Engineer: The target is an NAD(P)-binding domain-containing protein from Sordariomycetes, possibly just one domain of it. The site spans two helices and neighboring loops and strands.

Target sequence: MSTVLVAGGTGSIGRAIVEALVEQGKFKVTVLGRKSNAELEERLGARVIATDYGTVDGLVSILEENKVDTVISALGGLAPPDAEKALIHAAEASSVTRRFIPSVFGVKYRPEYA

Starting nanobody: QVQLVESGGGLVQAGGSLRLSCAASGSIRRIYIMGWYRQAPGKQRELVAAINSKGIINYADSVKGRFTLSRDNAKNTVYLQMNSLKPEDTAVYYCNVDYNEDYWGQGTQVTVSS

Backbone model:
């Protein structure tokens, strides 16, 4: 089964994405969040890996060790600065990651300002 | 660690039935995908059926309507009821549990004679 990783999957929007993927039953779902515990994982129906998005190499290790095919970003304004940039770079560097779906809620992807 | 005990394989005539069983024990969290893969000689291992922690079941198209996956949560056990068996179903069947890491059974041979 393909592995989908949801960054920010413990927040409101990210949780909805995680729950929808889990209910579809066609993917292994992994979540990046600020903290992890068994109660949170049970509630989501998915493994939660705690990260501070501190280094691209650390993120690459997570992606490769978990055989992540697809990354979905649900990172919002409470995420660390540049967290999504680091994740994009990690997805590009990962030998197993084929797809990145960026956050649809951030102003950082306004085409008219690029 | 997780230990997997498989049973129920064997030789059966086409049109017959077998029931596979896989019991998982050890340090098991509730966030598991459990199920069965199979590998025929000269072919890649393929998904047969898997159930996630929310009870959603994913079947390979080739077995839909003939195979039924079920789970006994109290025993951490999955069962694969295989009906209307065909010679094409001949393979080694592997139990799989996905928790932080993939765990695999030793495999059990299923042989369907014409």
């Amino acid at each position: 089964m393909s592995t989908v990783l949801v960054a920010g999957g413990t927040g409101s929007i990210g949780r909805a994405i995680v729950e929808a993927l889990v209910e579809q039953g066609k993917f292994k779902v992994t979540v990046l969040g600020r903290k992890s515990n068994a109660e949170l994982e049970e509630r989501l129906g998915a493994r939660v890996i705690a990260t501070d998005y501190g280094t691209v190499d650390g993120l690459v290790s997570i992606l490769e060790e978990n055989k992540v095919d697809t990354v979905i970003s649900a990172l919002g304004g409470l995420a660390p600065p540049d967290a999504e940039k680091a994740l994009i770079h990690a997805a590009e560097a990962s030998s197993v990651t084929r797809r990145f779906i960026p956050s649809v809620f951030g102003v950082k992807y306004r085409p008219e300002y690029a | 660690q997780v230990q997997l005990v498989e049973s129920g394989g064997g030789l059966v005539q086409a049109g017959g039935s077998l029931r596979l069983s896989c019991a998982a024990s050890g340090s098991i969290r509730r966030i598991y995908i459990m199920g069965w893969y199979r590998q025929a000689p000269g072919k890649q291992r393929e998904l047969v059926a898997a159930i996630n922690s929310k009870g959603i079941i994913n079947y390979a198209d080739s077995v839909k309507g003939r195979f039924t996956l079920s789970r006994d949560n109290a025993k951490n056990t999955v069962y694969l009821q295989m009906n209307s068996l065909k010679p094409e179903d001949t393979a080694v069947y592997y139990c799989n549990v996905d928790y932080n890491e993939d765990y695999w059974g030793q495999g059990t041979q299923v042989t369907v004679s014409s």

Analyst: Structures and outcomes alike are computed predictions, not measurements. Numbering is sequential along each chain, not by antibody convention.

Engineer: Is predicted binding diminished in the I56Y mutant?

Analyst: No, it is enhanced, and this becomes the parent sequence. In CDR2, Ile56 lies against target Glu23 and Gly25, while Tyr56 covers Val22 and Glu23, perhaps burying more nonpolar surface. Elsewhere, binder Tyr99 gains contacts, while Tyr37 and Lys54 each lose a hydrogen bond.

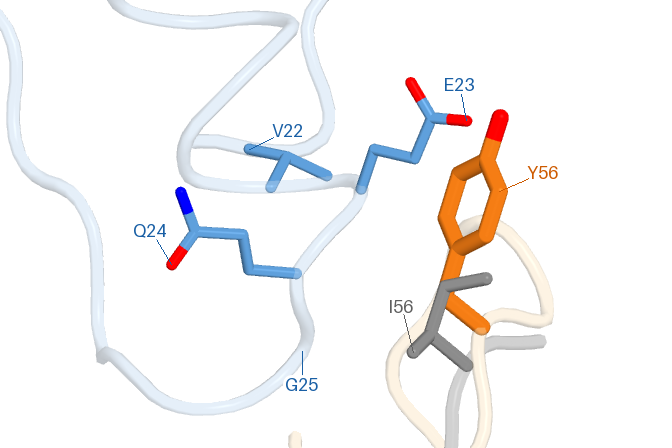
I56Y, with the old side chain gray, the new one orange, and target Val22, Glu23 and Gly25 blue. Throughout, dashed lines are the polar contacts of just the one model drawn; a bond that most other predictions lack is treated as absent in the text.

Engineer: How would you classify I33N+K54R+N100D?

Analyst: As affinity-reducing, by prediction. CDR1's Asn33 loses isoleucine's packing on target Met1 and Lys28, and CDR3's Asp100 keeps only a backbone hydrogen bond to target Arg47. CDR2's Arg54 adds a bond to the target's Glu42 backbone, but binder Ile31 loses its packing. No single replacement can be blamed.

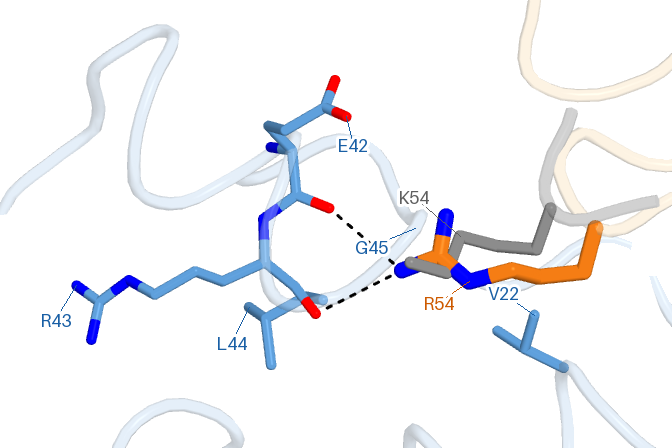
K54R beside target Val22, Glu42 and Arg43.

Engineer: What's the binding verdict on Y56K?

Analyst: Unfavorable: weaker predicted binding. Lysine forms a salt bridge with target Glu23 but leaves Val22, and binder Tyr99 loses contacts. The charge pair apparently cannot make up for the ring.

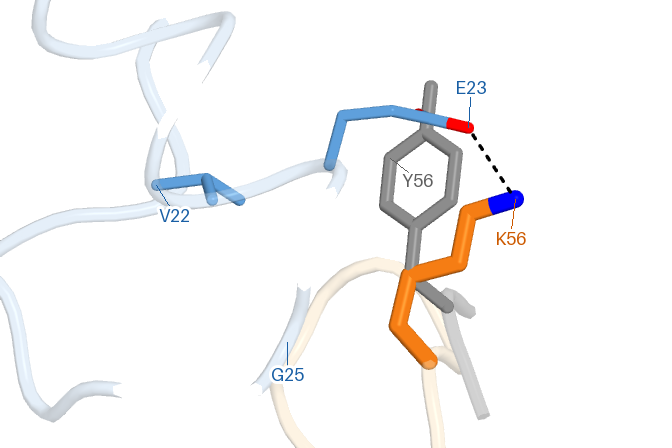
Y56K beside target Val22, Glu23 and Gly25.

Engineer: Is K54R+Y56V+Y99T an upgrade?

Analyst: No, more of a predicted sidegrade, so the parent sequence stays. Arg54 still bonds to the target backbone, and Val56 reaches only target Gly25. In CDR3, Thr99 gives up tyrosine's contacts with target Lys28 and Val29 and just grazes Arg47. New contacts from binder Arg30 and Tyr32 may compensate.

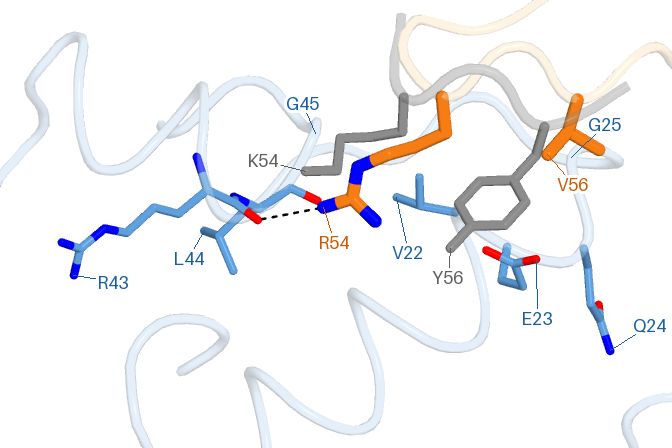
K54R and Y56V with target Val22, Gly25, Arg43 and Leu44.

Engineer: Should I31L+I33T+S53N be considered a downgrade?

Analyst: Yes, a large predicted downgrade. In CDR1, Leu31 keeps target Glu41 but loses Gly45 and Ala46, and Thr33 loses the packing on target Met1 and Lys28. CDR2's Asn53 settles against target Gly45. Lost CDR1 packing may contribute, but the effects cannot be separated.

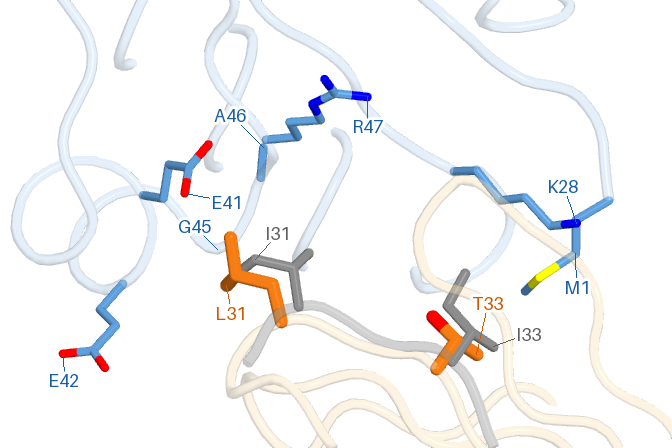
I31L and I33T with target Met1, Lys28, Glu41 and Gly45.

Engineer: Does Y99T alone diminish binding?

Analyst: No, predicted binding is about the same, and the parent sequence stays. Tyrosine's packing and hydrogen bonds around target Lys28, Val29 and Arg47 disappear, while binder Arg30 and Tyr32 find new contacts. For all its interactions, the ring seems dispensable.

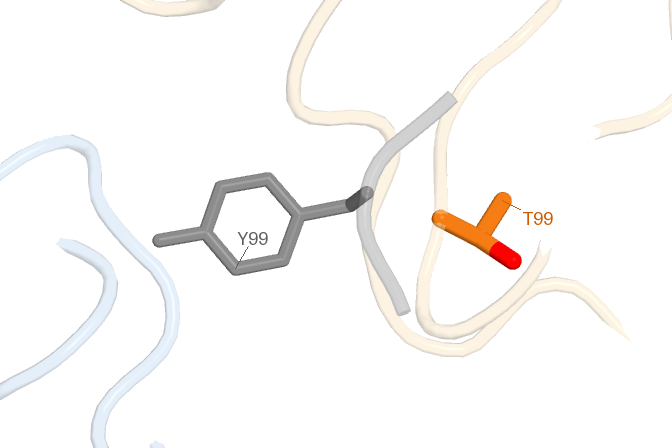
Y99T, with the old binder laid onto the new pose.

Engineer: How would you classify I33N+Y56V+Y99T?

Analyst: Affinity-enhancing in the prediction, and all three replacements enter the parent sequence. Asn33 and Thr99 only skim the target, and Val56 rests on target Glu23 and Gly25. CDR1 contacts shift: Ile31 lets go, Arg29 forms a salt bridge with target Glu41, and Tyr32 hydrogen-bonds to it. Each replacement has appeared before without a gain, so the combination seems to matter.

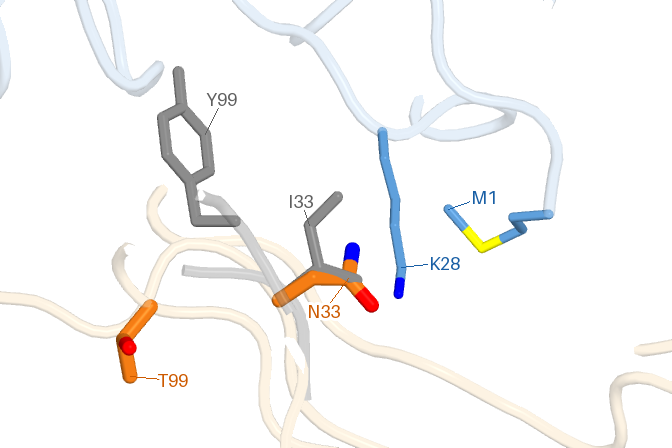
Y99T and I33N with target Met1 and Lys28, the old binder laid onto the new pose.

Engineer: What's the verdict on K54R alone?

Analyst: Indifferent: no real predicted change, so lysine stays. Both residues lean on target Val22 and hydrogen-bond to the backbone of Glu42 and Arg43. Either long, positive donor appears to suit this helix end.

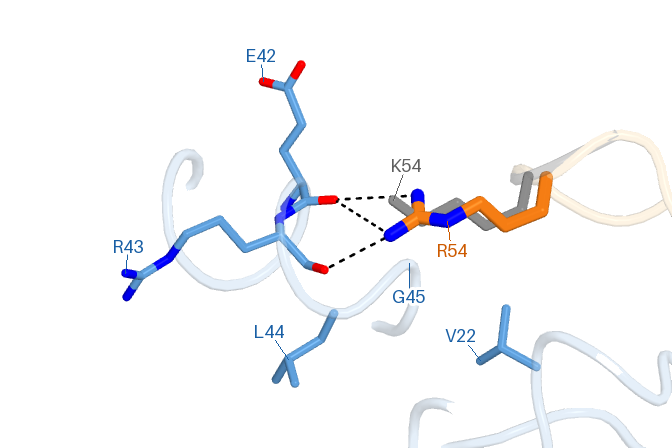
K54R with target Val22, Glu42, Arg43 and Gly45.

Engineer: Is N33L an upgrade?

Analyst: No, a predicted downgrade. Leucine restores packing on target Met1 and Lys28, which asparagine hardly reaches, and binder Asn58 gains target Lys26. These added contacts do not explain the decline.

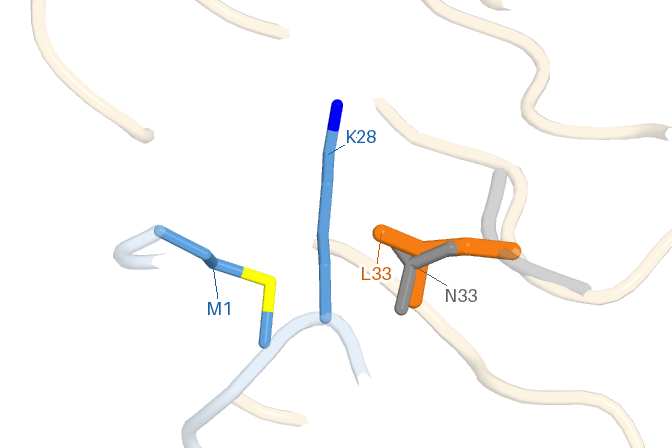
N33L beside target Met1 and Lys28.

Engineer: Should Y32F count as a downgrade?

Analyst: No, a predicted upgrade, and it joins the parent sequence. CDR1's Tyr32 hydrogen-bonds to target Glu41 and lies over Gly45, Ala46 and Arg47. Phenylalanine lacks the hydroxyl and packs against all four, suggesting that this patch prefers a plain ring. Binder Asn58 also gains target Met1 and Lys26.

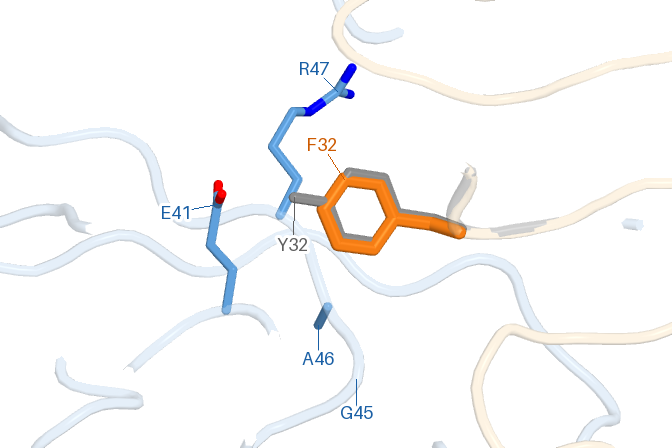
Y32F with target Glu41, Gly45, Ala46 and Arg47.

Engineer: Is binding diminished in the N58W mutant?

Analyst: Yes, the predicted loss is large. In CDR2, tryptophan keeps target Lys26 but trades Met1 for Gly25. Its bulk may fit poorly beside the target's N-terminus.

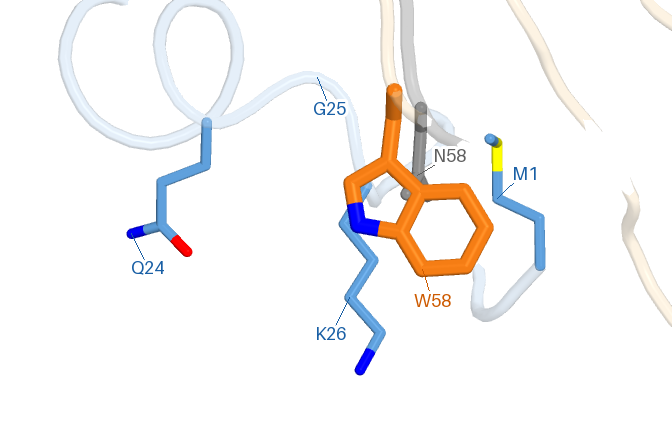
N58W with target Met1, Gly25 and Lys26.

Engineer: How would you classify R30T+K54D+E101I?

Analyst: Strongly affinity-reducing, as modelled, with a different pose. Binder residue 30 leaves target Ala38 and Glu42 for Gly25, Asp54 has no stable contact, and CDR3's Ile101 lands on target Glu41, Gly45 and Ala46. Removing two positive charges near an acidic helix is a plausible cause, though neither is isolated here.

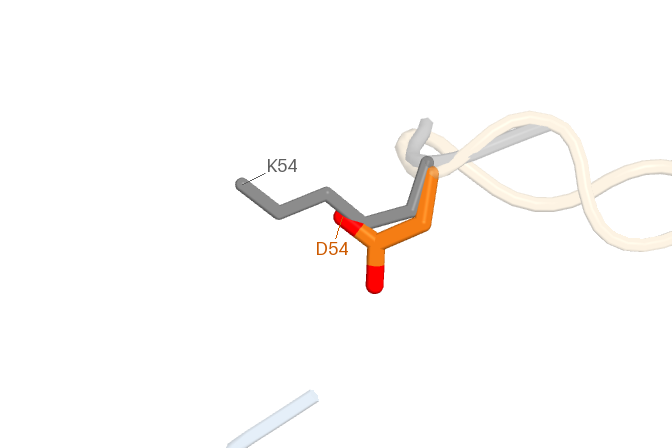
K54D, with the old binder laid onto the new pose.

Engineer: What's the verdict on V56I?

Analyst: Indifferent: predicted binding hardly moves, and valine stays. Both branched side chains sit on target Glu23 and Gly25, so the extra carbon finds no new partner.

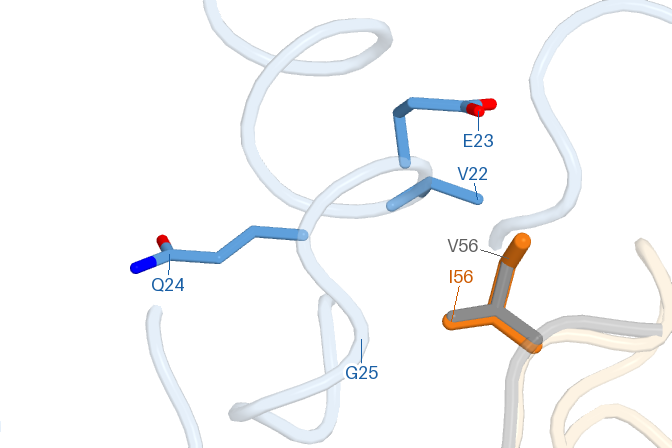
V56I beside target Glu23 and Gly25.

Engineer: Is N52V an upgrade?

Analyst: No, a steep predicted downgrade. CDR2's Asn52 hydrogen-bonds to the target's Val22 backbone, which a valine side chain cannot do. Valine instead touches target Met1 and Gly25, and binder Lys54 loses its bond to target Glu42. The amide probably helps position the loop.

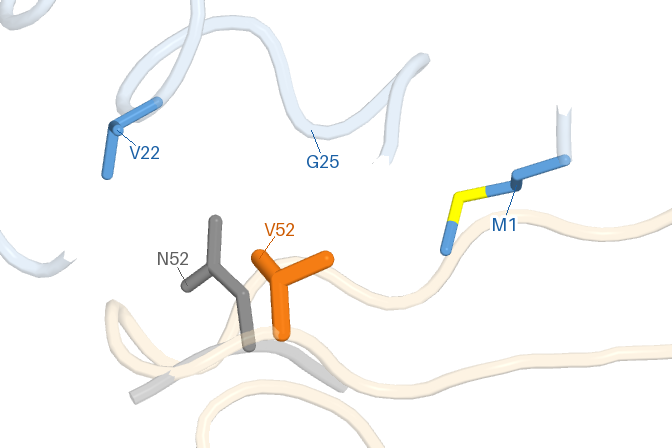
N52V with target Met1, Val22 and Gly25.

Engineer: Should K54E be considered a downgrade?

Analyst: Yes, a large one in the prediction. Glutamate still touches target Val22 but cannot donate hydrogen bonds to the backbone of Glu42 and Arg43. The exposed carbonyls at a helix's C-terminal end generally favor positive charge, which would also explain why arginine is tolerated.

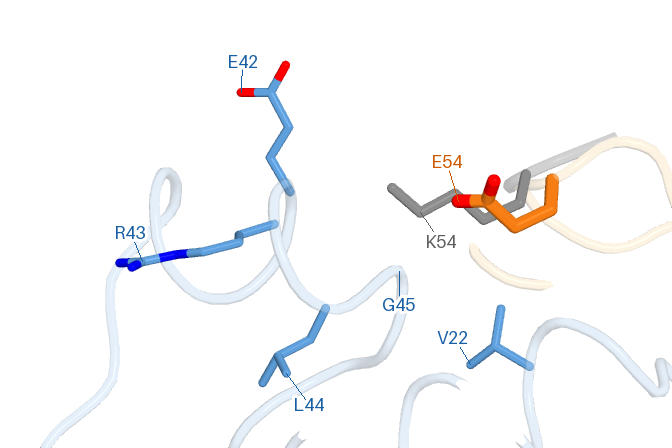
K54E beside target Val22, Glu42 and Arg43.

Engineer: Does R30Y+F32L+S53D diminish binding?

Analyst: Yes, predicted binding is diminished. Tyr30 lies against target Glu41 and Glu42 but lacks arginine's bond to the Ala38 backbone. Leu32 no longer reaches target Glu41, and Asp53 brings negative charge near target Glu42. Binder Arg29 gains contacts while Lys54 loses some. Any of the three replacements could contribute.

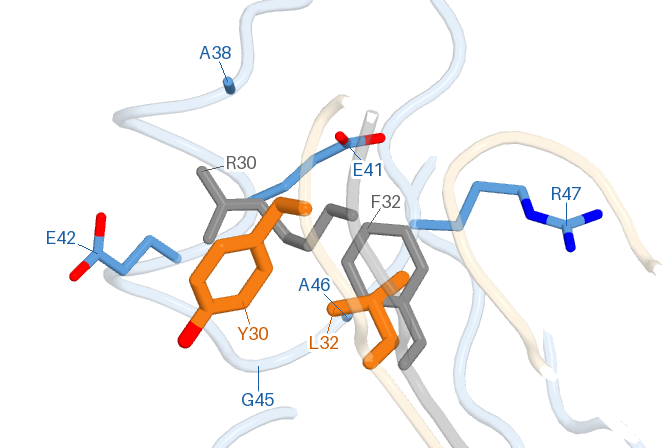
F32L and R30Y with target Ala38, Glu41, Glu42 and Arg47.

Engineer: Which design comes out best overall?

Analyst: The one carrying Y32F+I33N+I56V+Y99T. It is predicted to bind far better than the start, with a confidently modelled interface.

Final sequence: QVQLVESGGGLVQAGGSLRLSCAASGSIRRIFNMGWYRQAPGKQRELVAAINSKGVINYADSVKGRFTLSRDNAKNTVYLQMNSLKPEDTAVYYCNVDTNEDYWGQGTQVTVSS

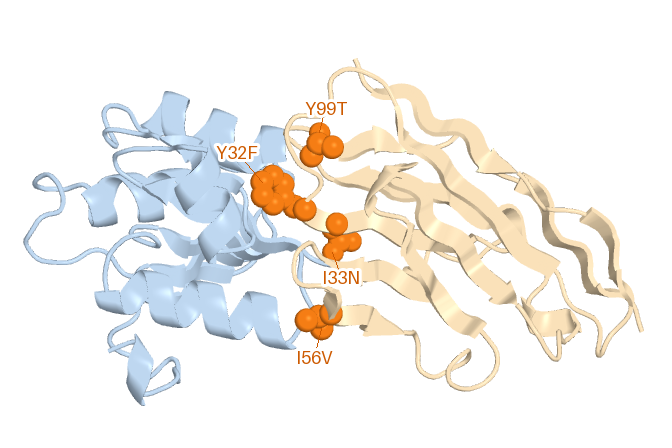
The final complex, with the target pale blue, the binder pale orange, and side chains that differ from the start as orange spheres.

Engineer: What does this target want from a binder?

Analyst: The predictions favor CDR2 side chains that donate hydrogen bonds to the target backbone: asparagine at 52 for target Val22, and lysine or arginine at 54 for target Glu42 and Arg43. In CDR1, they favor phenylalanine at 32, lying across target Glu41 and Gly45 to Arg47. Binder position 56 suits an uncharged packing residue: tyrosine beats isoleucine and lysine in the early background, and valine matches isoleucine in the later one.

Around these, binder Arg30 meets target Ala38 and Glu42, framework Tyr37 and Leu47 hold target Met1, and CDR3's Asp98 and Asp102 pair with target Arg47 and Lys28, though none is varied alone.

The predictions argue against an acid at binder position 54, valine at 52, tryptophan at 58, and leucine in place of asparagine at 33, even where a replacement adds packing.